# Side-chain replacements in a minibinder for Fur-regulated basic protein A

The binder covers a largely helical surface of Fur-regulated basic protein A from Bacillales, where hydrophobic side chains lie among charged ones. It is an 89-residue minibinder that meets this surface mainly through its first and third helices.

Target sequence: MNDDEKIGILLSNMTNELVSSRVRVRAIVELLEEKGLITREEYENRFKKVFERDAISYRNDLLTEVKIDE

Starting binder sequence: SNYLSAKQIYDILQEVLPLLQKALYAFADPDDEDSVAEGNRLIARIIRMLYYIYRHLSPKRKRIRRKLKELMFAAADLSGNDDYDFDFD

Structure prediction before any mutation:
């Protein structure tokens, strides 16, 4: 896979983070709230914890598969 | 010409990615005006960094140019500010 293809994949993954992943998670959270299984506050608190725990690891995973050497 | 190499583009995108994550974090609570303002500020910075890549990208690299525009539009849509006026010429 050439370097331009790697850049294209990274750009697509970043766009998907903004659009597709958010819609999917929002649908799940809304359904759980409607069933009385979680509250909005519980979701927001857990999101912050998971973000602080995993955001760097997720970022590194995205970058490693398409890393471009010097 | 002074077009960016793939490595230079990758390095810039490596810096954009944590800002993107912080923007998503900031918009997780849309009722918090301070968080939304921070998210909007982050998106403006991200778009400026992506537009810098676009201005220094060879016109012949059409697939990257298209995907970069798509990312800038997606970032603008996340923002509460609809006034972004992209000059892609």
């Amino acid at each position: 896979m050439n370097d331009d293809e790697k850049i294209g994949i990274l750009l697509s993954n970043m766009t998907n983070e903004l659009v597709s992943s958010r819609v999917r998670v929002r649908a799940i959270v809304e359904l759980l709230e409607e069933k009385g299984l979680i509250t909005r506050e519980e979701y927001e608190n857990r999101f912050k914890k998971v973000f602080e725990r995993d955001a760097i690891s997720y970022r590194n995973d995205l970058l490693t598969e398409v890393k471009i050497d010097e | 010409s002074n077009y960016l190499s793939a490595k230079q583009i990758y390095d810039i995108l490596q810096e954009v990615l944590p800002l993107l994550q912080k923007a998503l974090y900031a918009f997780a609570d849309p009722d918090d005006e301070d968080s939304v303002a921070e998210g909007n500020r982050l998106i403006a910075r991200i778009i400026r960094m992506l537009y810098y890549i676009y201005r220094h990208l060879s016109p012949k690299r059409k697939r990257i140019r298209r995907k970069l525009k798509e990312l800038m539009f997606a970032a603008a849509d996340l923002s509460g500010n609809d006034d972004y006026d992209f000059d892609f010429d």

All structures and binding effects described here are computed, and only experiments could confirm them. Each variant is compared with the reference, the best design up to that point, beginning with the starting binder.

## D to H at position 31

Replacing D with H at position 31 leaves predicted affinity about the same. This loop residue gives up a salt bridge with target R40, and histidine finds no lasting partner. The bridge may contribute little, or a new one between binder D29 and target K48 may compensate. The reference keeps D31.

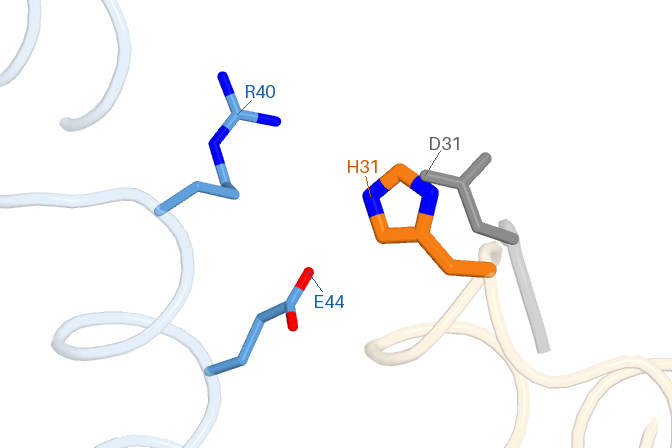
D to H at position 31, with the old side chain in gray, the new one in orange, and target R40 and E44 in blue. Here and below, any dashes link polar atoms that lie close in one sampled model; the text follows the consensus of the predictions, so the two can differ.

## R to K at position 65

R to K at position 65 has no clear effect on predicted binding. The replacement preserves a positive charge in helix 3, and neither side chain engages the target consistently. R65 stays.

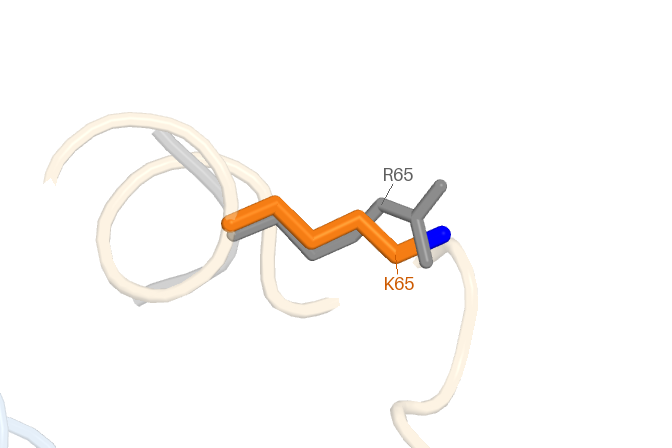
R to K at position 65, with no target residue near enough to show.

## K to I at position 22

With K to I at position 22, predicted affinity holds steady. Both side chains only graze target F51 from helix 1, so the added hydrophobic surface probably has little to bury itself against. The replacement is set aside.

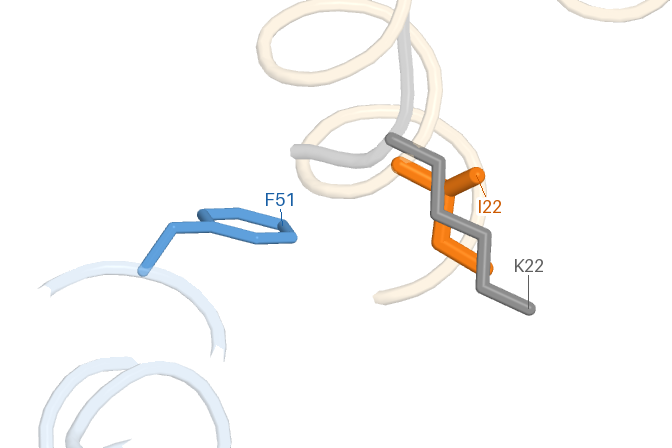
K to I at position 22, beside target F51.

## L to A at position 78

The variant with L to A at position 78 is level with the reference by the score. Leucine in helix 3 rests against target R22, whereas alanine merely brushes R22 and L18. That packing appears dispensable, but the reference retains leucine.

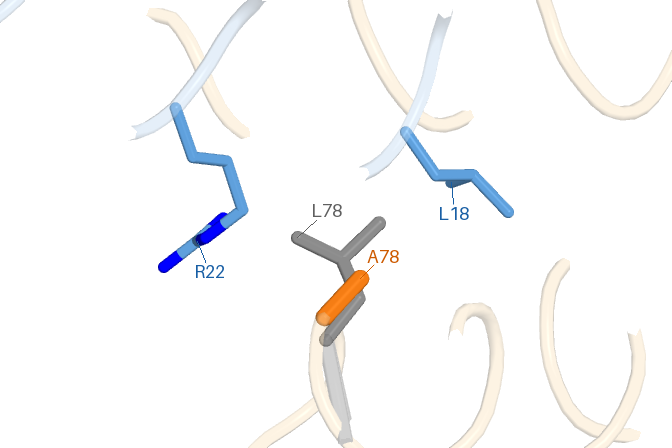
L to A at position 78, with target L18 and R22.

## Q to I at position 14

Q to I at position 14 is predicted neither to boost nor to diminish binding appreciably. Either residue reaches target L63 from helix 1. Isoleucine is a chemical match for leucine, but binder Y10 loses its packing against L63 and binder K7 parts from target I68, possibly offsetting any benefit. The reference is unchanged.

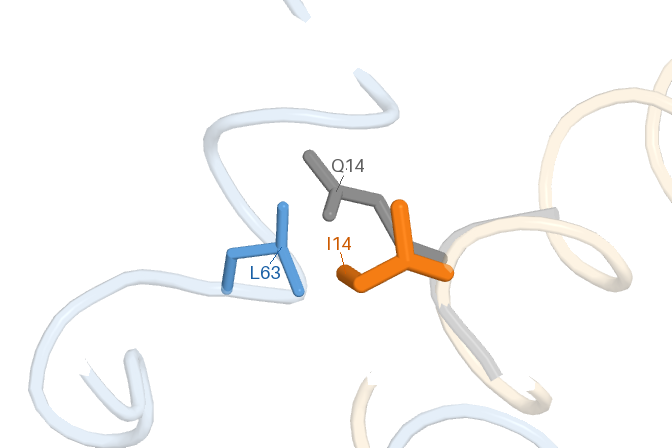
Q to I at position 14, next to target L63.

## D to E at position 34

Predicted binding is essentially unaltered by D to E at position 34. The longer acidic side chain in helix 2, like the shorter one, forms no persistent contact with the target. D34 remains.

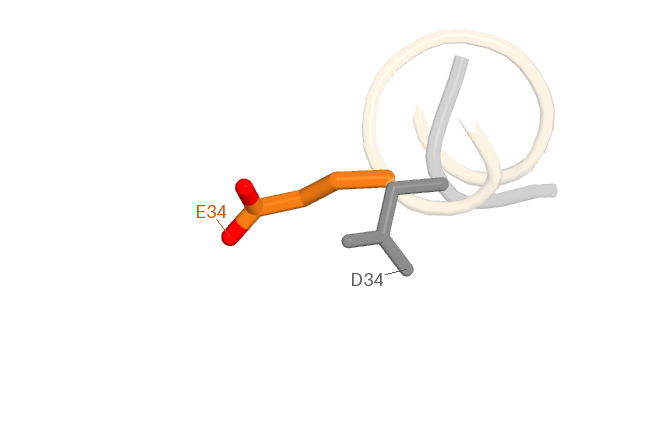
D to E at position 34, with no target residue within drawing distance.

## D to S at position 29

D to S at position 29 is predicted to stabilize the complex. The loop aspartate lies against target E44, bringing negative charges together. Serine is neutral and instead forms a hydrogen bond with target K48, so it plausibly relieves repulsion while still providing a polar contact. This variant becomes the reference.

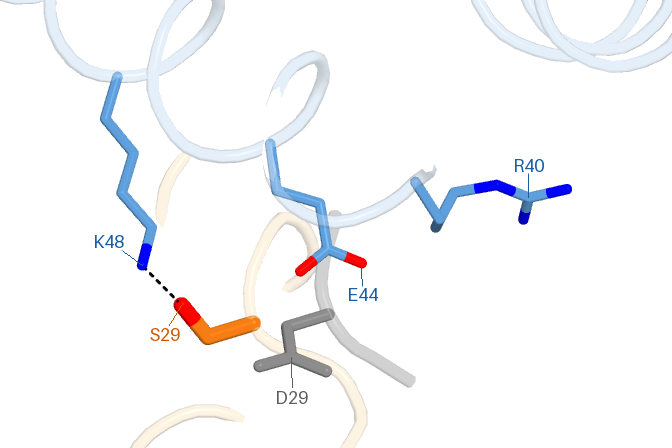
D to S at position 29, among target R40, E44 and K48.

## L to E at position 17

Predicted affinity decreases sharply with L to E at position 17. Leucine projects from helix 1 into a patch formed by target M14, R59, L62 and L63. The variant cannot be placed reliably on the target, so its contacts are unknown. A likely cause is the cost of burying a charge in mostly nonpolar surroundings, even with an arginine nearby. L17 is retained.

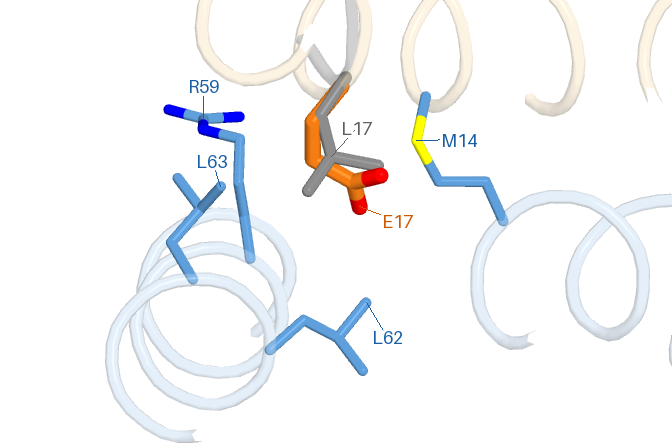
L to E at position 17, overlaid on the reference pose, with target M14, R59, L62 and L63.

## Q to A at position 14

Q to A at position 14 is predicted to boost binding. Alanine still touches target L63, while binder Y25 gains packing against target E52 and binder L17 loses it against target L62. A small, helix-favoring residue may let helix 1 settle more comfortably. The new reference carries A14 and S29.

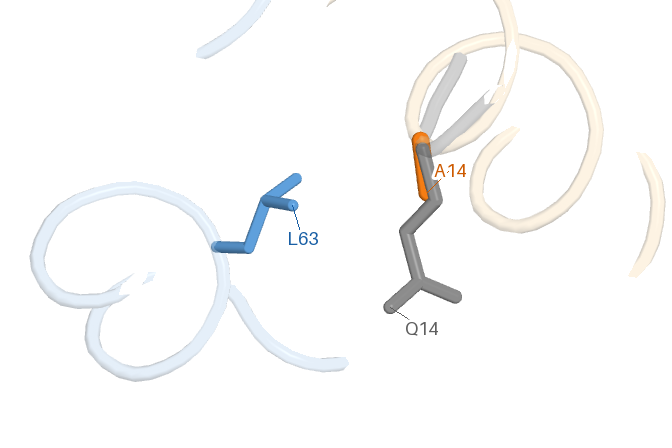
Q to A at position 14, facing target L63.

## F to L at position 86

F to L at position 86 makes little difference to predicted affinity. This fits a loop position where neither residue maintains contact with the target. The replacement is not carried forward.

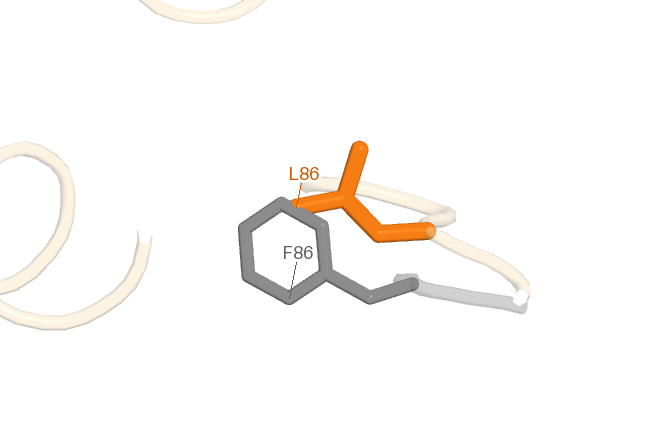
F to L at position 86, with no target residue close enough to appear.

## Y to K at position 10

Y to K at position 10 is predicted to destabilize the complex severely. The helix 1 tyrosine lies against target L10, L63, V66, K67 and I68 and forms a hydrogen bond with the L63 backbone. Lysine keeps that bond and adds one to the V66 backbone, but loses the packing against L10 and K67. Binder K7 also loses contact with target I68.

The extra hydrogen bond apparently cannot substitute for a broad aromatic ring, and a positive charge near target K67 may add to the cost. The reference keeps Y10.

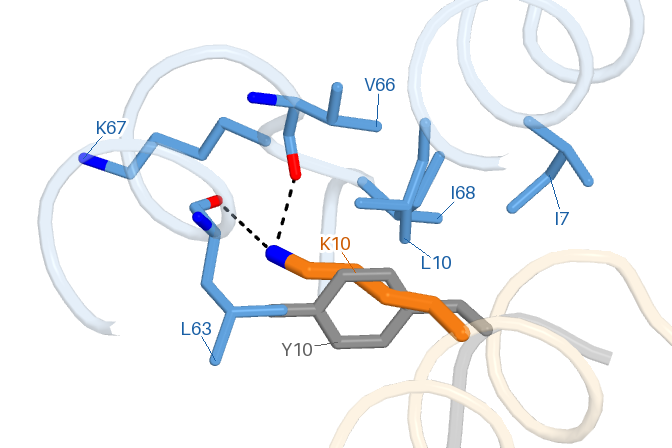
Y to K at position 10, with target I7, L10, L63, V66, K67 and I68.

## Y to N at position 25

The variant with Y to N at position 25 is far inferior by the score. Tyrosine, late in helix 1, spans target K48, F51 and E52 and forms a hydrogen bond with E52. Asparagine touches target F47 and F51 but loses both charged partners. It probably lacks the reach and aromatic surface that suit this site, and Y25 stays.

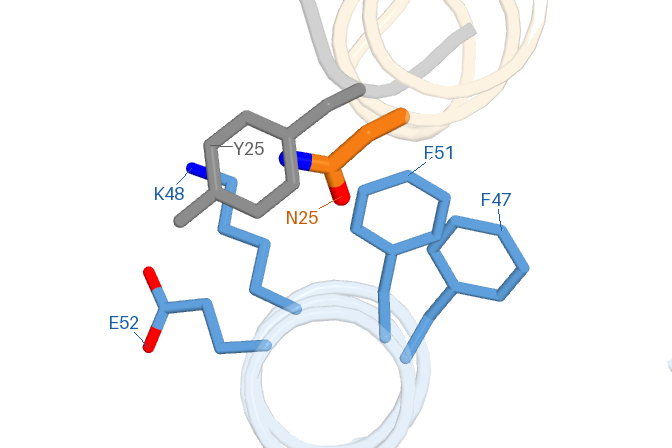
Y to N at position 25, with target F47, K48, F51 and E52.

## A to Y at position 14

A to Y at position 14 is predicted to diminish binding greatly. The contact with target L63 persists, but binder Y10, one helical turn away, loses its hydrogen bond to the L63 backbone and its packing against target V66. Binder A6 also separates from target I68. The bulky ring seems to disturb its neighbors, and alanine remains in the reference.

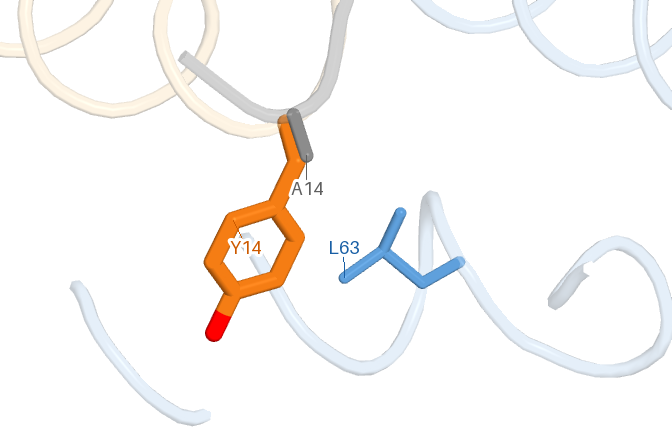
A to Y at position 14, beside target L63.

## P to A at position 18

Predicted affinity increases with P to A at position 18. Both residues rest against target R59, so the contacts do not explain the gain. Proline lacks the amide hydrogen needed for regular helical bonding, and alanine may therefore steady the middle of helix 1. A18 joins A14 and S29 in the reference.

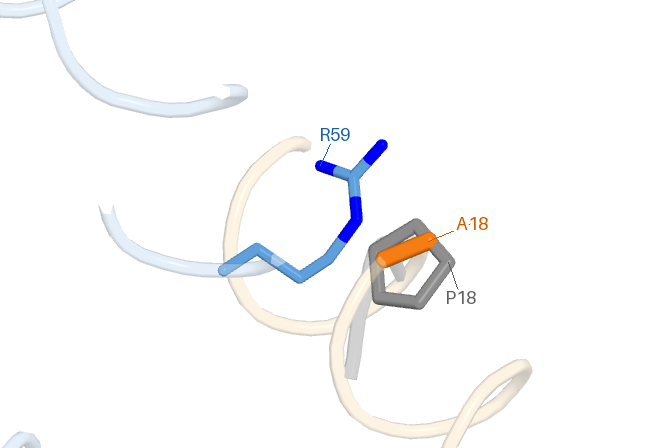
P to A at position 18, next to target R59.

## A to Q at position 14

A to Q at position 14, which restores the starting residue, is predicted to diminish binding. Both side chains meet target L63, and no change in contacts accounts for the loss. The result does show that alanine is favored over glutamine with either proline or alanine at position 18. A14 is kept.

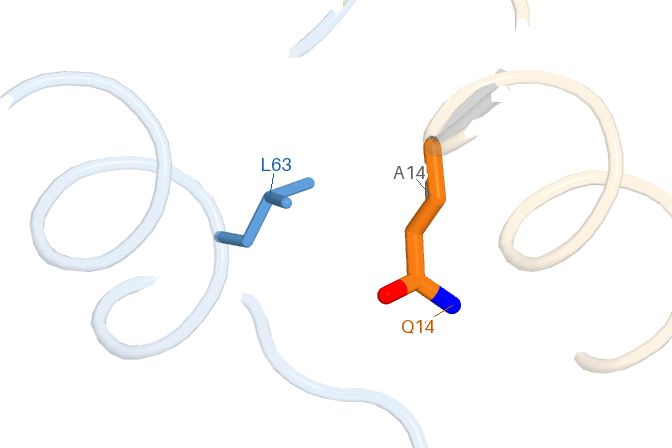
A to Q at position 14, with target L63.

## L to M at position 20

L to M at position 20 leaves the predicted stability of the complex much as it was. Methionine takes over leucine's contacts from helix 1 to target M14 and L18, suggesting that either hydrophobic side chain fits. The reference retains L20.

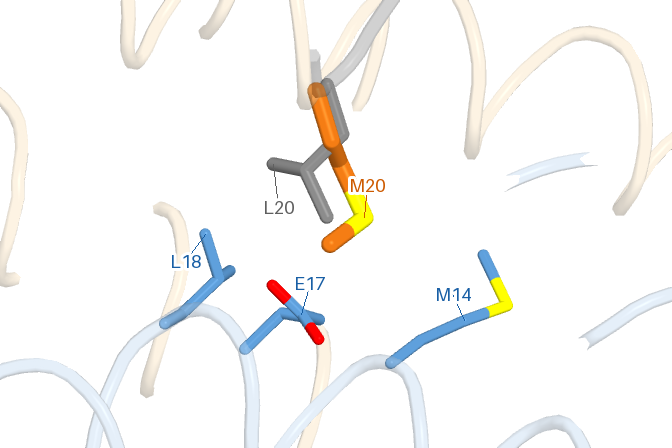
L to M at position 20, with target M14, E17 and L18.

## The resulting design

The best design combines D to S at position 29, Q to A at position 14 and P to A at position 18. It is far superior to the starting binder by the score, and its interface is modelled with confidence.

Final binder sequence: SNYLSAKQIYDILAEVLALLQKALYAFASPDDEDSVAEGNRLIARIIRMLYYIYRHLSPKRKRIRRKLKELMFAAADLSGNDDYDFDFD

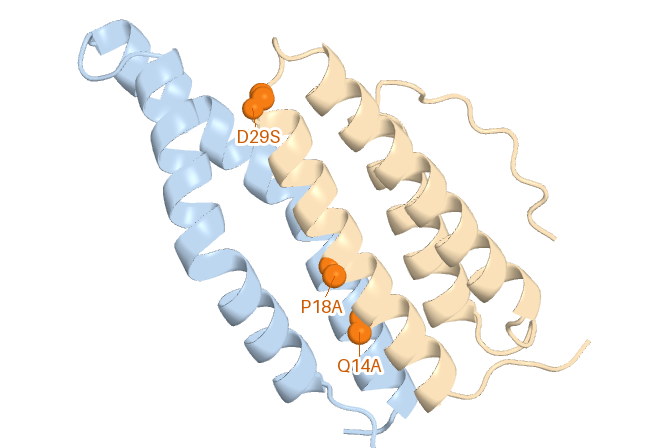
The whole final complex, with the target in pale blue, the binder in pale orange, and side chains that differ from the start as orange spheres.

## What this target wants from a binder

The predictions favor an interface carried by helix 1. Binder position 10 prefers tyrosine against the target patch around L63 and I68, position 17 prefers hydrophobic leucine against target M14 and L63, and position 25 prefers tyrosine reaching target F51 and E52. Position 20 accepts leucine or methionine. Binder Q21 and several helix 3 residues add modelled contacts, but of these only L78 is tested, and it tolerates shortening.

Around these anchors, the predictions favor small alanine at binder position 14, helix-friendly alanine at 18 and neutral, polar serine at 29. They argue against an acidic residue at 17 or beside target E44, an aromatic ring at 14, proline at 18, and trading the anchoring tyrosines for lysine at 10 or asparagine at 25. The replacements tried at positions with little or no target contact bring no predicted gain.